The binder covered a patch of strands and flanking helices on a phospholipid N-methyltransferase from Actinomycetes. This surface offered a stretch of backbone open to strand pairing, with nonpolar side chains beside it and arginines nearby. All effects on binding described here, like the structures behind them, were computed rather than measured.

Target sequence: MTSQQDPRGSSAASRIGRDAQNVASKLDEYRTFLQTAVRNPKMVGAATPTSAAVAATVAQVVPTTGAPVVVELGPGTGSLSDGIRRRLPKGARHIGIELGKGMVEHLQAHKPWMEIVHGDAGDLLALLDKHGIERVDAVISSIPWSLLPGGAQDHILRQAAEALAPQGAFTALTYLSADQTPRGRRFRTRLTQTFDEVLTHTTWRNLPPILHYICRRPLR

Starting design, a 65-residue minibinder: MKNKKRVVKYNGQKFFVIDFPDGVKTIKVLPDVQVAEVMKKNGISEVEKVELPPDDAFSFSIFKL

Predicted starting complex, target first:
Amino acid sequence: MTSQQDPRGSSAASRIGRDAQNVASKLDEYRTFLQTAVRNPKMVGAATPTSAAVAATVAQVVPTTGAPVVVELGPGTGSLSDGIRRRLPKGARHIGIELGKGMVEHLQAHKPWMEIVHGDAGDLLALLDKHGIERVDAVISSIPWSLLPGGAQDHILRQAAEALAPQGAFTALTYLSADQTPRGRRFRTRLTQTFDEVLTHTTWRNLPPILHYICRRPLR
Amino acid sequence: MKNKKRVVKYNGQKFFVIDFPDGVKTIKVLPDVQVAEVMKKNGISEVEKVELPPDDAFSFSIFKL
């Protein structure tokens, strides 16, 4: 019995190994969803420049005075990023958090006004802190919310709400049809549990139609 | 309990607004030609004019035809 393997120590090491493998597996599933969104943006949300009407609606939450900090979660090819730029006042910061290394390189080359962070939206607060940012004036997201596991939704939403300045807005885009699924209804519920004000607006001039969530006043 | 439907006028533009029991609000820009039909179909007797504060105005100011 006096082996070098303590049963409790060995059991603890096994649990740590399983927990780490569990987290890695969940991160791989999340990244697979994001890679699918990059490859097929219309299927999972309006991440592409398929409609000027979608871009115009998204741009309306961008502050046009002062020196705002705007965060874009999963900019992908940057289809919405140009519209955001057109609204940004001088001295503003436009930060893109992008998981895909190839998309990071693309954005750095083609959207030079943006500060591109290769990272996970699930690390939003840590990434902002690393860049000296305490509060942001808008969080714009076109990641596939209705397809994410509920734990990932909660994790990202909590951080976005914490990062937002009191007058800031959070936006999420989804296909109108996806919003009508059980997963879409759960996302809607999480938004109402996270923000005091939740608005919806549909952009019909897009195939398929896009539902915008525009949220303000995080519940503390 | 049930959705509350309104037609709102802000800054010359009309909107169809649905307030849901869960607190979500849907806002749709409403072209003038559709106002009478939408009001009749939804039992809306008058247009609510909104001339007040930036927080409420935000909801209407970000949507345009």
């Amino acid at each position: 019995m006096t082996s070098q393997q303590d049963p409790r120590g060995s059991s603890a090491a096994s649990r740590i190994g399983r927990d780490a493998q569990n987290v890695a597996s969940k991160l791989d599933e999340y990244r697979t969803f994001l890679q699918t969104a990059v490859r097929n943006p219309k299927m999972v949300g309006a991440a592409t420049p398929t409609s000027a009407a979608v871009a115009a609606t998204v741009a309306q939450v961008v502050p046009t005075t002062g020196a705002p900090v705007v965060v874009e979660l999963g900019p992908g090819t940057g289809s919405l990023s140009d519209g955001i730029r057109r609204r940004l006042p001088k001295g503003a910061r436009h930060i893109g958090i992008e998981l895909g290394k190839g998309m990071v390189e693309h954005l750095q080359a083609h959207k030079p006004w943006m500060e591109i962070v290769h990272g996970d939206a699930g690390d939003l607060l840590a990434l902002l802190d690393k860049h000296g940012i305490e509060r942001v004036d808008a969080v714009i997201s076109s990641i596939p919310w209705s397809l994410l596991p509920g734990g990932a939704q909660d994790h990202i939403l909590r951080q976005a709400a914490e990062a937002l300045a009191p007058q800031g807005a959070f936006t999420a885009l989804t296909y109108l049809s996806a919003d009508q699924t059980p997963r879409g209804r759960r996302f809607r519920t999480r938004l109402t549990q996270t923000f005091d004000e939740v608005l919806t607006h549909t952009t019909w001039r897009n195939l398929p139609p896009i539902l915008h969530y525009i949220c303000r006043r995080p519940l503390r | 309990m049930k959705n509350k439907k309104r037609v709102v006028k802000y800054n010359g533009q009309k909107f169809f607004v649905i307030d849901f029991p869960d607190g979500v609000k849907t806002i749709k820009v409403l072209p003038d030609v559709q106002v009478a039909e939408v009001m009749k179909k939804n039992g809306i007797s008058e247009v609510e004019k909104v001339e007040l504060p930036p927080d409420d105005a935000f909801s209407f100011s970000i949507f345009k035809l």

In the starting design, Lys25 and Ile27 of the binder's third strand paired with the target backbone at Val198 and Thr200. Binder Val24 rested against target Arg188 and Val198, and Asp22, in the preceding loop, formed a salt bridge with that arginine. The binder's second helix laid Phe58, Ser59, Ile62 and Phe63 across target Gln60, Leu199, His201, Ile214 and Arg216. Each candidate was made from the best design up to that point, called the parent, and compared with it.

With p.Val29Pro, the binder was predicted to grip the target better. Valine at this third-strand position had no lasting contact with the target, whereas proline lay against target His201. The added packing probably helped, and the proline ring may also have steadied the local backbone. Pro29 was carried forward.

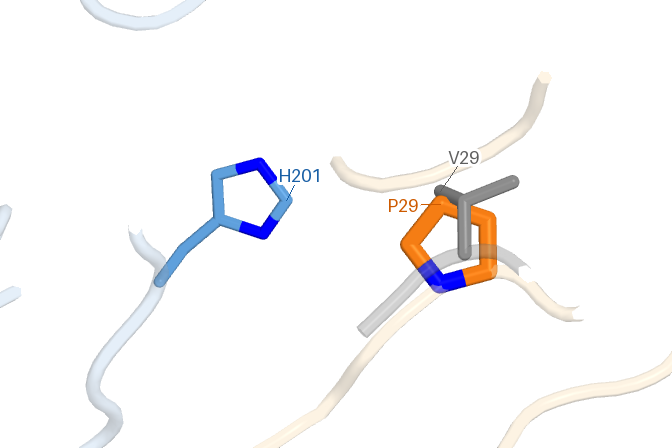
The p.Val29Pro change beside target His201, with the old side chain in gray, the new one in orange and the target in blue. Dashes in these pictures mark polar contacts in a single prediction; the text follows the consensus of the predictions, so the two can differ.

The p.Asp55Glu change left the modelled binder no more or less sticky toward the target. Asp55, in the second helix, had a hydrogen bond with target Arg216 involving the backbone, while glutamate only grazed that residue. Keeping a negative charge near the arginine may have been enough, or the original bond may have contributed little. Asp55 stayed.

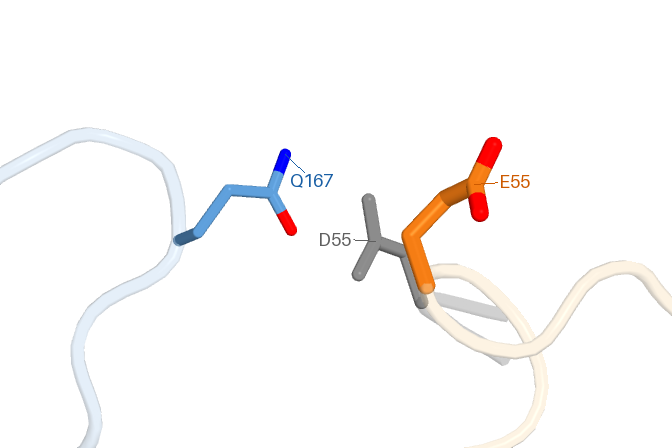
The p.Asp55Glu change, shown with target Gln167.

Set against the parent, p.Phe58Asp was computed to be far worse. Phe58 of the second helix had pressed against target Ile214 and Arg216, and with aspartate there the binder could not be placed reliably on the target. An acid might seem a natural partner for arginine, but the result suggested that this site needed a broad nonpolar face. The change was dropped.

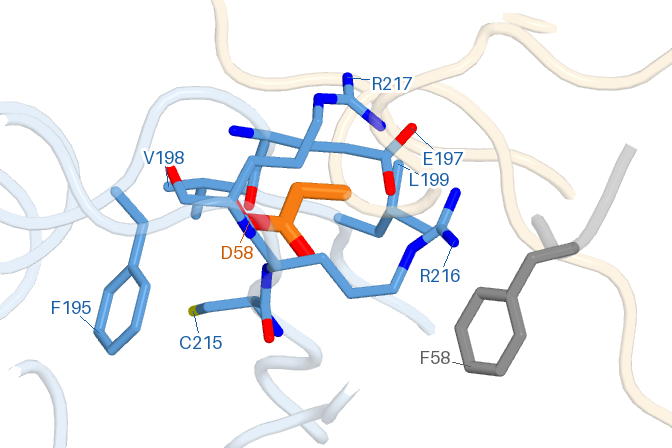
The p.Phe58Asp variant laid onto the parent's pose, near target Glu197, Leu199 and Arg216.

In the p.Phe20Arg variant, the predicted interaction with the target was weakened. Phe20, on the binder's second strand, had only brushed target Arg188. Its replacement brought a positive charge close to that arginine, so repulsion was the likely cost, even from a position with so little direct contact. Phe20 was retained.

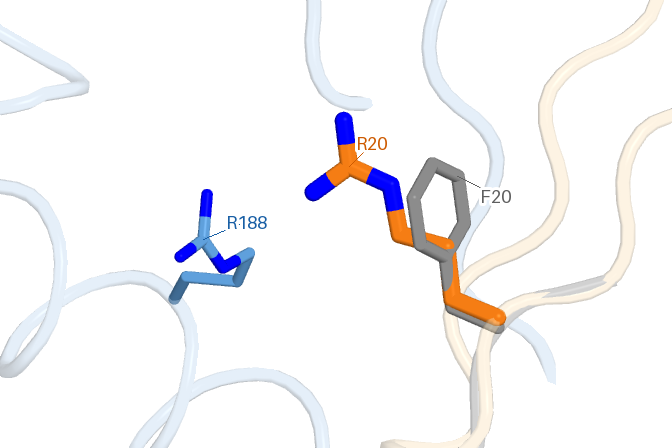
The p.Phe20Arg change next to target Arg188.

With p.Val24Tyr, the binder was expected to grip the target far less well. Valine on the third strand had nestled against target Arg188 and Val198, and the tyrosine candidate had no dependable bound arrangement. The site appeared to suit a compact nonpolar group, which a large ring tipped with a hydroxyl could not imitate. The parent stood.

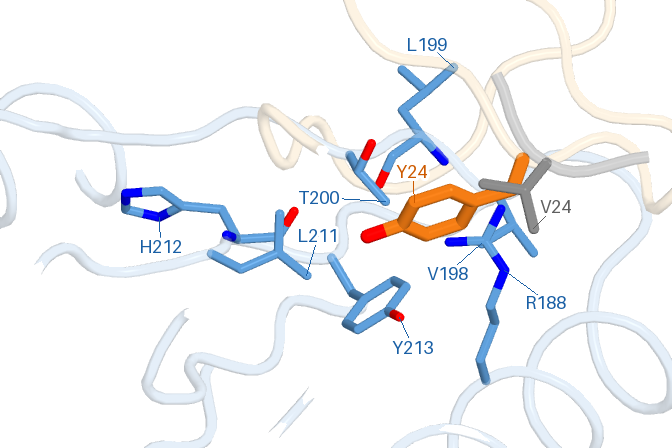
The p.Val24Tyr variant laid onto the parent's pose, among target Arg188, Val198, Thr200 and Tyr213.

The p.Phe63Gln change rendered the binder far less sticky in the prediction. Phe63, in the second helix, had covered target His201 and Ile214, and with glutamine the binder's position became uncertain. A flexible polar amide was presumably a poor substitute for a flat, nonpolar ring against those side chains. Phe63 was kept.

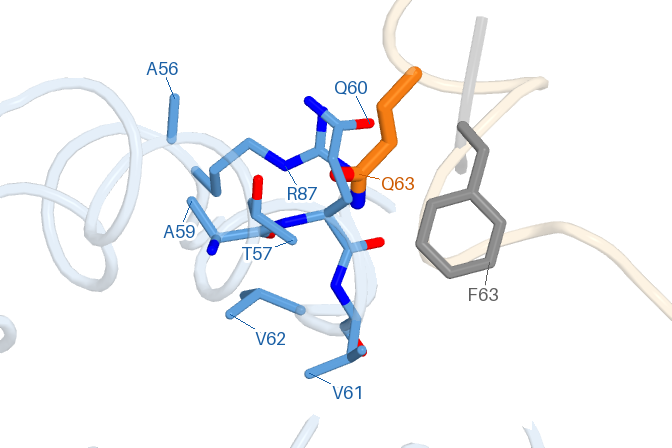
The p.Phe63Gln variant laid onto the parent's pose, with target Thr57, Gln60 and Val61.

Compared with the parent, p.Phe63Tyr came out far worse in the calculation. Tyrosine preserved the ring that had met target His201 and Ile214, yet no trustworthy complex emerged. The only addition was a hydroxyl, which may have lacked room or been buried without a partner. Aromatic character alone was evidently not enough, and phenylalanine again stayed.

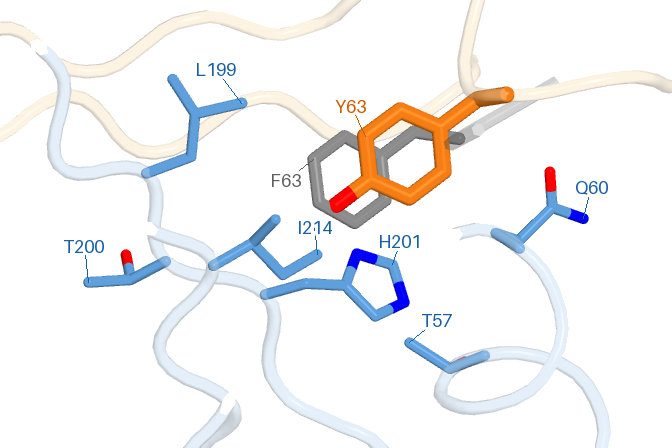
The p.Phe63Tyr change among target Thr57, Gln60, His201 and Ile214.

In the p.Ile62Asn variant, the modelled interaction was weakened. Ile62 of the second helix had touched both Gln60 and Ile214 on the target. Asparagine stayed against Gln60 and gained a hydrogen bond with it involving the backbone, but no longer reached Ile214, and binder Phe58 lost its contact with Ile214 too. The new bond apparently did not repay the lost nonpolar packing, and the change was set aside.

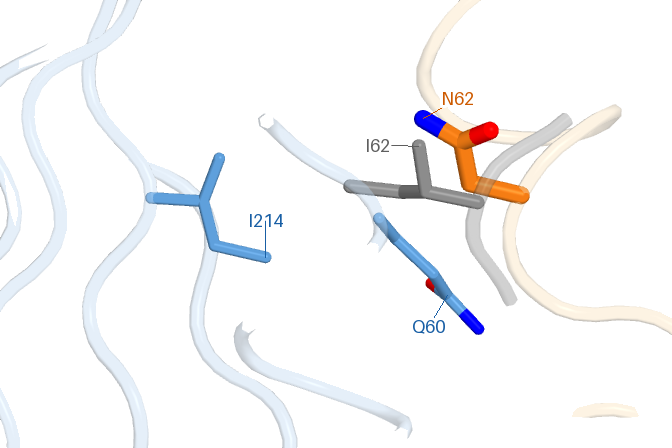
The p.Ile62Asn change with target Gln60 and Ile214.

With p.Thr26Asp, the binder's predicted grip on the target improved. Both threonine and aspartate at this third-strand position hydrogen-bonded to target Thr200, and elsewhere binder Phe58 gained contact with target Leu199. A carboxylate may have made a better hydrogen-bond acceptor, or the helix may have settled more closely, but the contacts did not establish the cause. This candidate, carrying Asp26 and Pro29, became the parent.

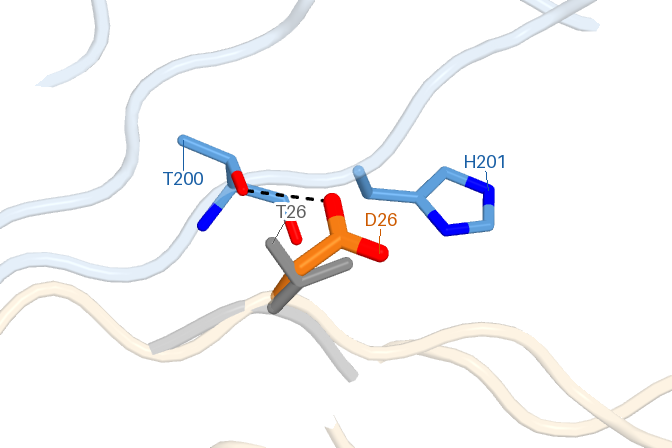
The p.Thr26Asp change beside target Thr200 and His201.

The p.Val24Thr change made the modelled binder far less sticky toward the target. Where valine had fitted against target Arg188 and Val198, threonine gave no reliable placement of the binder. The two side chains are nearly the same shape, with a hydroxyl replacing a methyl, so the result pointed to a need for nonpolar character as well as suitable size. Val24 remained.

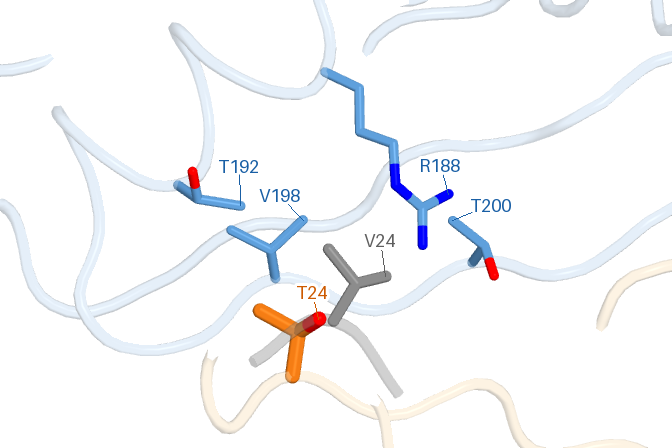
The p.Val24Thr variant laid onto the parent's pose, with target Arg188, Thr192, Val198 and Thr200.

Relative to the parent, p.Val24Gly was predicted to be far worse. Glycine removed the side chain that had met target Arg188 and Val198, and the binding geometry was left unresolved. It probably left that nonpolar site unfilled and may also have loosened the strand next to the backbone pairing. The change was not kept.

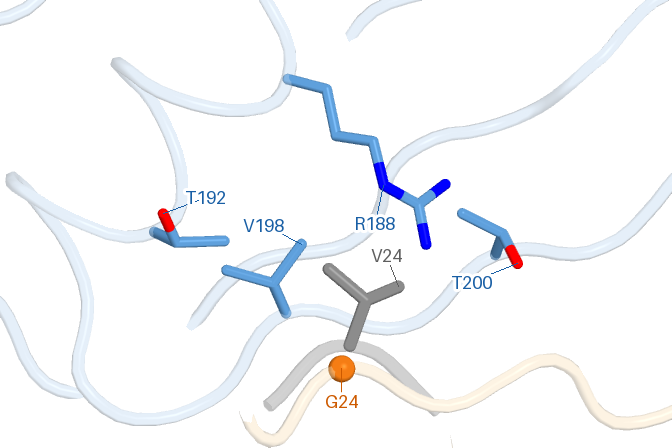
The p.Val24Gly variant laid onto the parent's pose, facing target Arg188, Thr192, Val198 and Thr200.

In the p.Ile62Tyr variant, the computed interaction with the target was weakened. Tyrosine kept the contacts with target Gln60 and Ile214 and added Val61, while binder Ile27 gained contact with target Leu199. However, binder Pro29 left target His201, binder Phe58 left Leu199, and a salt bridge that the parent's Asp55 made with target Arg216 was lost. The larger ring seemed to gain local contact by disturbing the rest of the interface, and Ile62 was retained.

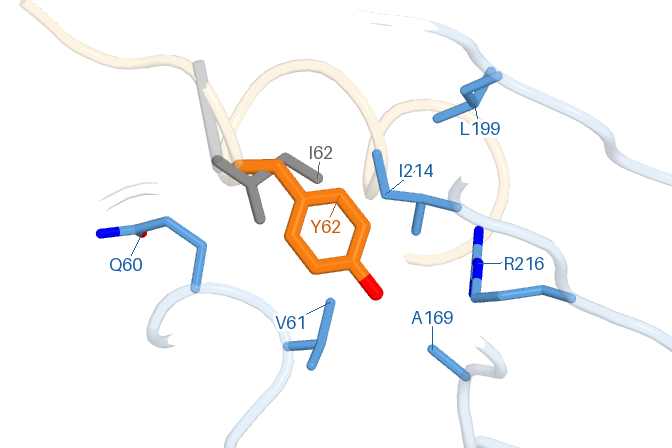
The p.Ile62Tyr change among target Gln60, Val61, Leu199, Ile214 and Arg216.

With p.Asp26Tyr, the binder was predicted to grip the target about as well as before. The hydrogen bond to target Thr200 gave way to ring packing against Thr200 and His201, while binder Pro29 lost its own contact with that histidine. Gains and losses plausibly cancelled, which suggested that a side-chain hydrogen bond was not essential here. The parent kept Asp26.

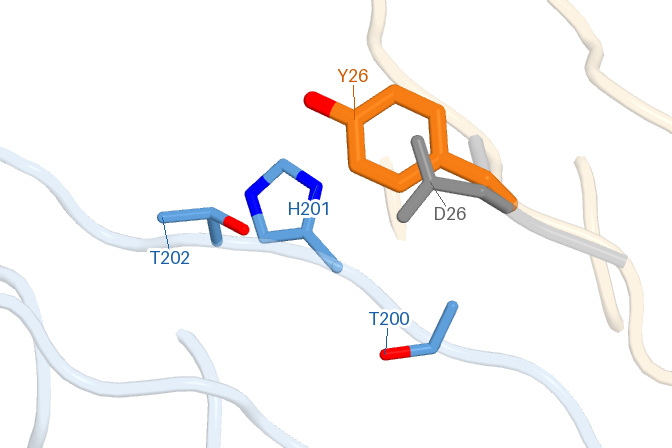
The p.Asp26Tyr change alongside target Thr200, His201 and Thr202.

The p.Ile27Ser change rendered the binder far less sticky in the model. Ile27 of the third strand had paired with the backbone of target Thr200 and also had a backbone hydrogen bond with His201, but the serine candidate found no convincing position. Serine has the same backbone groups, so those contacts did not explain the loss. Isoleucine's branched, nonpolar side chain may have held the strand in shape, and it was kept.

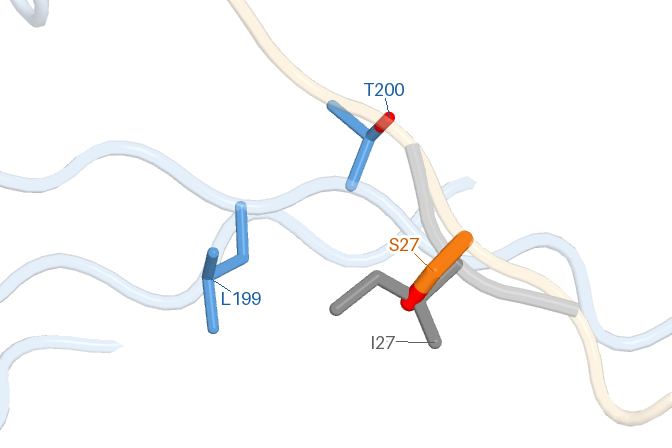
The p.Ile27Ser variant laid onto the parent's pose, beside target Leu199 and Thr200.

Judged against the parent, p.Val24Gln was computed to be far worse. Valine's fit against target Arg188 and Val198 was again replaced by an uncertain complex. Glutamine is longer and polar, and together with tyrosine, threonine and glycine it supported the inference that this site needed a small hydrocarbon side chain. The parent was unchanged.

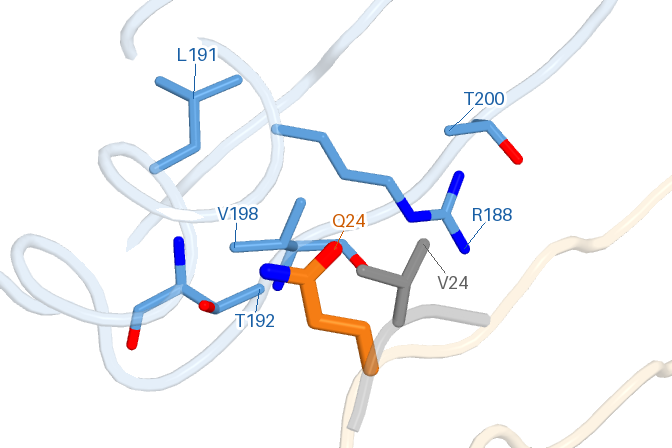
The p.Val24Gln variant laid onto the parent's pose, near target Arg188, Leu191, Thr192 and Val198.

In the p.Lys28Thr variant, the predicted interaction with the target was strengthened. Lysine and threonine at this third-strand position both made only glancing contact with target His201, and binder Asp55 lost its salt bridge with target Arg216, so the contacts did not account for the gain. Threonine's preference for strand conformations was one possible reason. Thr28 was carried forward.

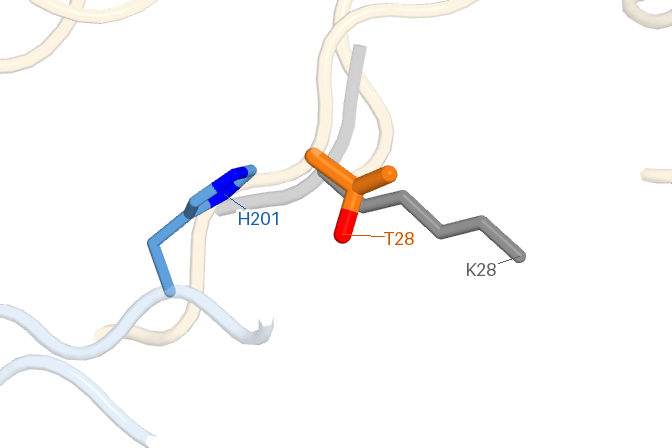
The p.Lys28Thr change near target His201.

The best design overall was p.Thr26Asp/p.Lys28Thr/p.Val29Pro. It was predicted to bind far better than the starting design, and its interface was modelled with confidence.

Final sequence: MKNKKRVVKYNGQKFFVIDFPDGVKDITPLPDVQVAEVMKKNGISEVEKVELPPDDAFSFSIFKL

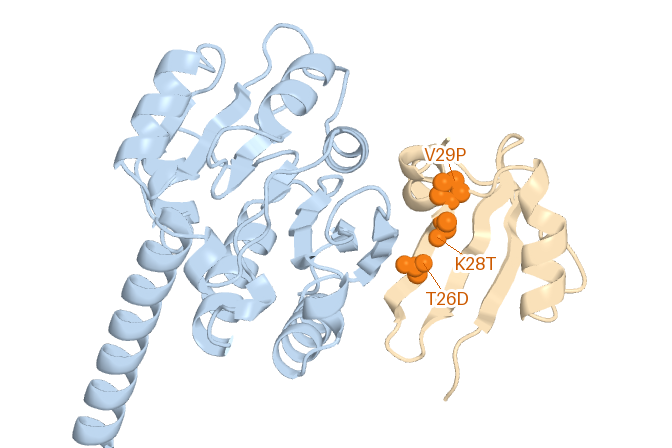
The whole final complex, with the target in pale blue, the binder in pale orange and the side chains of p.Thr26Asp/p.Lys28Thr/p.Val29Pro as orange spheres.

Taken together, the predictions favored a binder strand paired through positions 25 and 27 with the backbone of target Val198 and Thr200. On that strand they called for a small nonpolar valine at 24, against target Arg188 and Val198, and isoleucine over serine at 27. They also preferred threonine to lysine at 28, and proline to valine at 29, beside target His201. Binder position 26 was more permissive, with hydrogen-bonding aspartate and packing tyrosine faring about equally.

On the binder's helix, the predictions favored phenylalanines at 58 and 63 and a medium-sized aliphatic residue at 62, all gathered around target Ile214. Either acid served at binder position 55, near target Arg216, while the salt bridge from binder Asp22 to target Arg188 persisted but was never tested. The changes to avoid, by the same predictions, were a positive charge near target Arg188, polar groups at binder positions 24, 27, 58, 62 or 63, a bulky tyrosine at 24 or 62, and removal of the side chain at 24.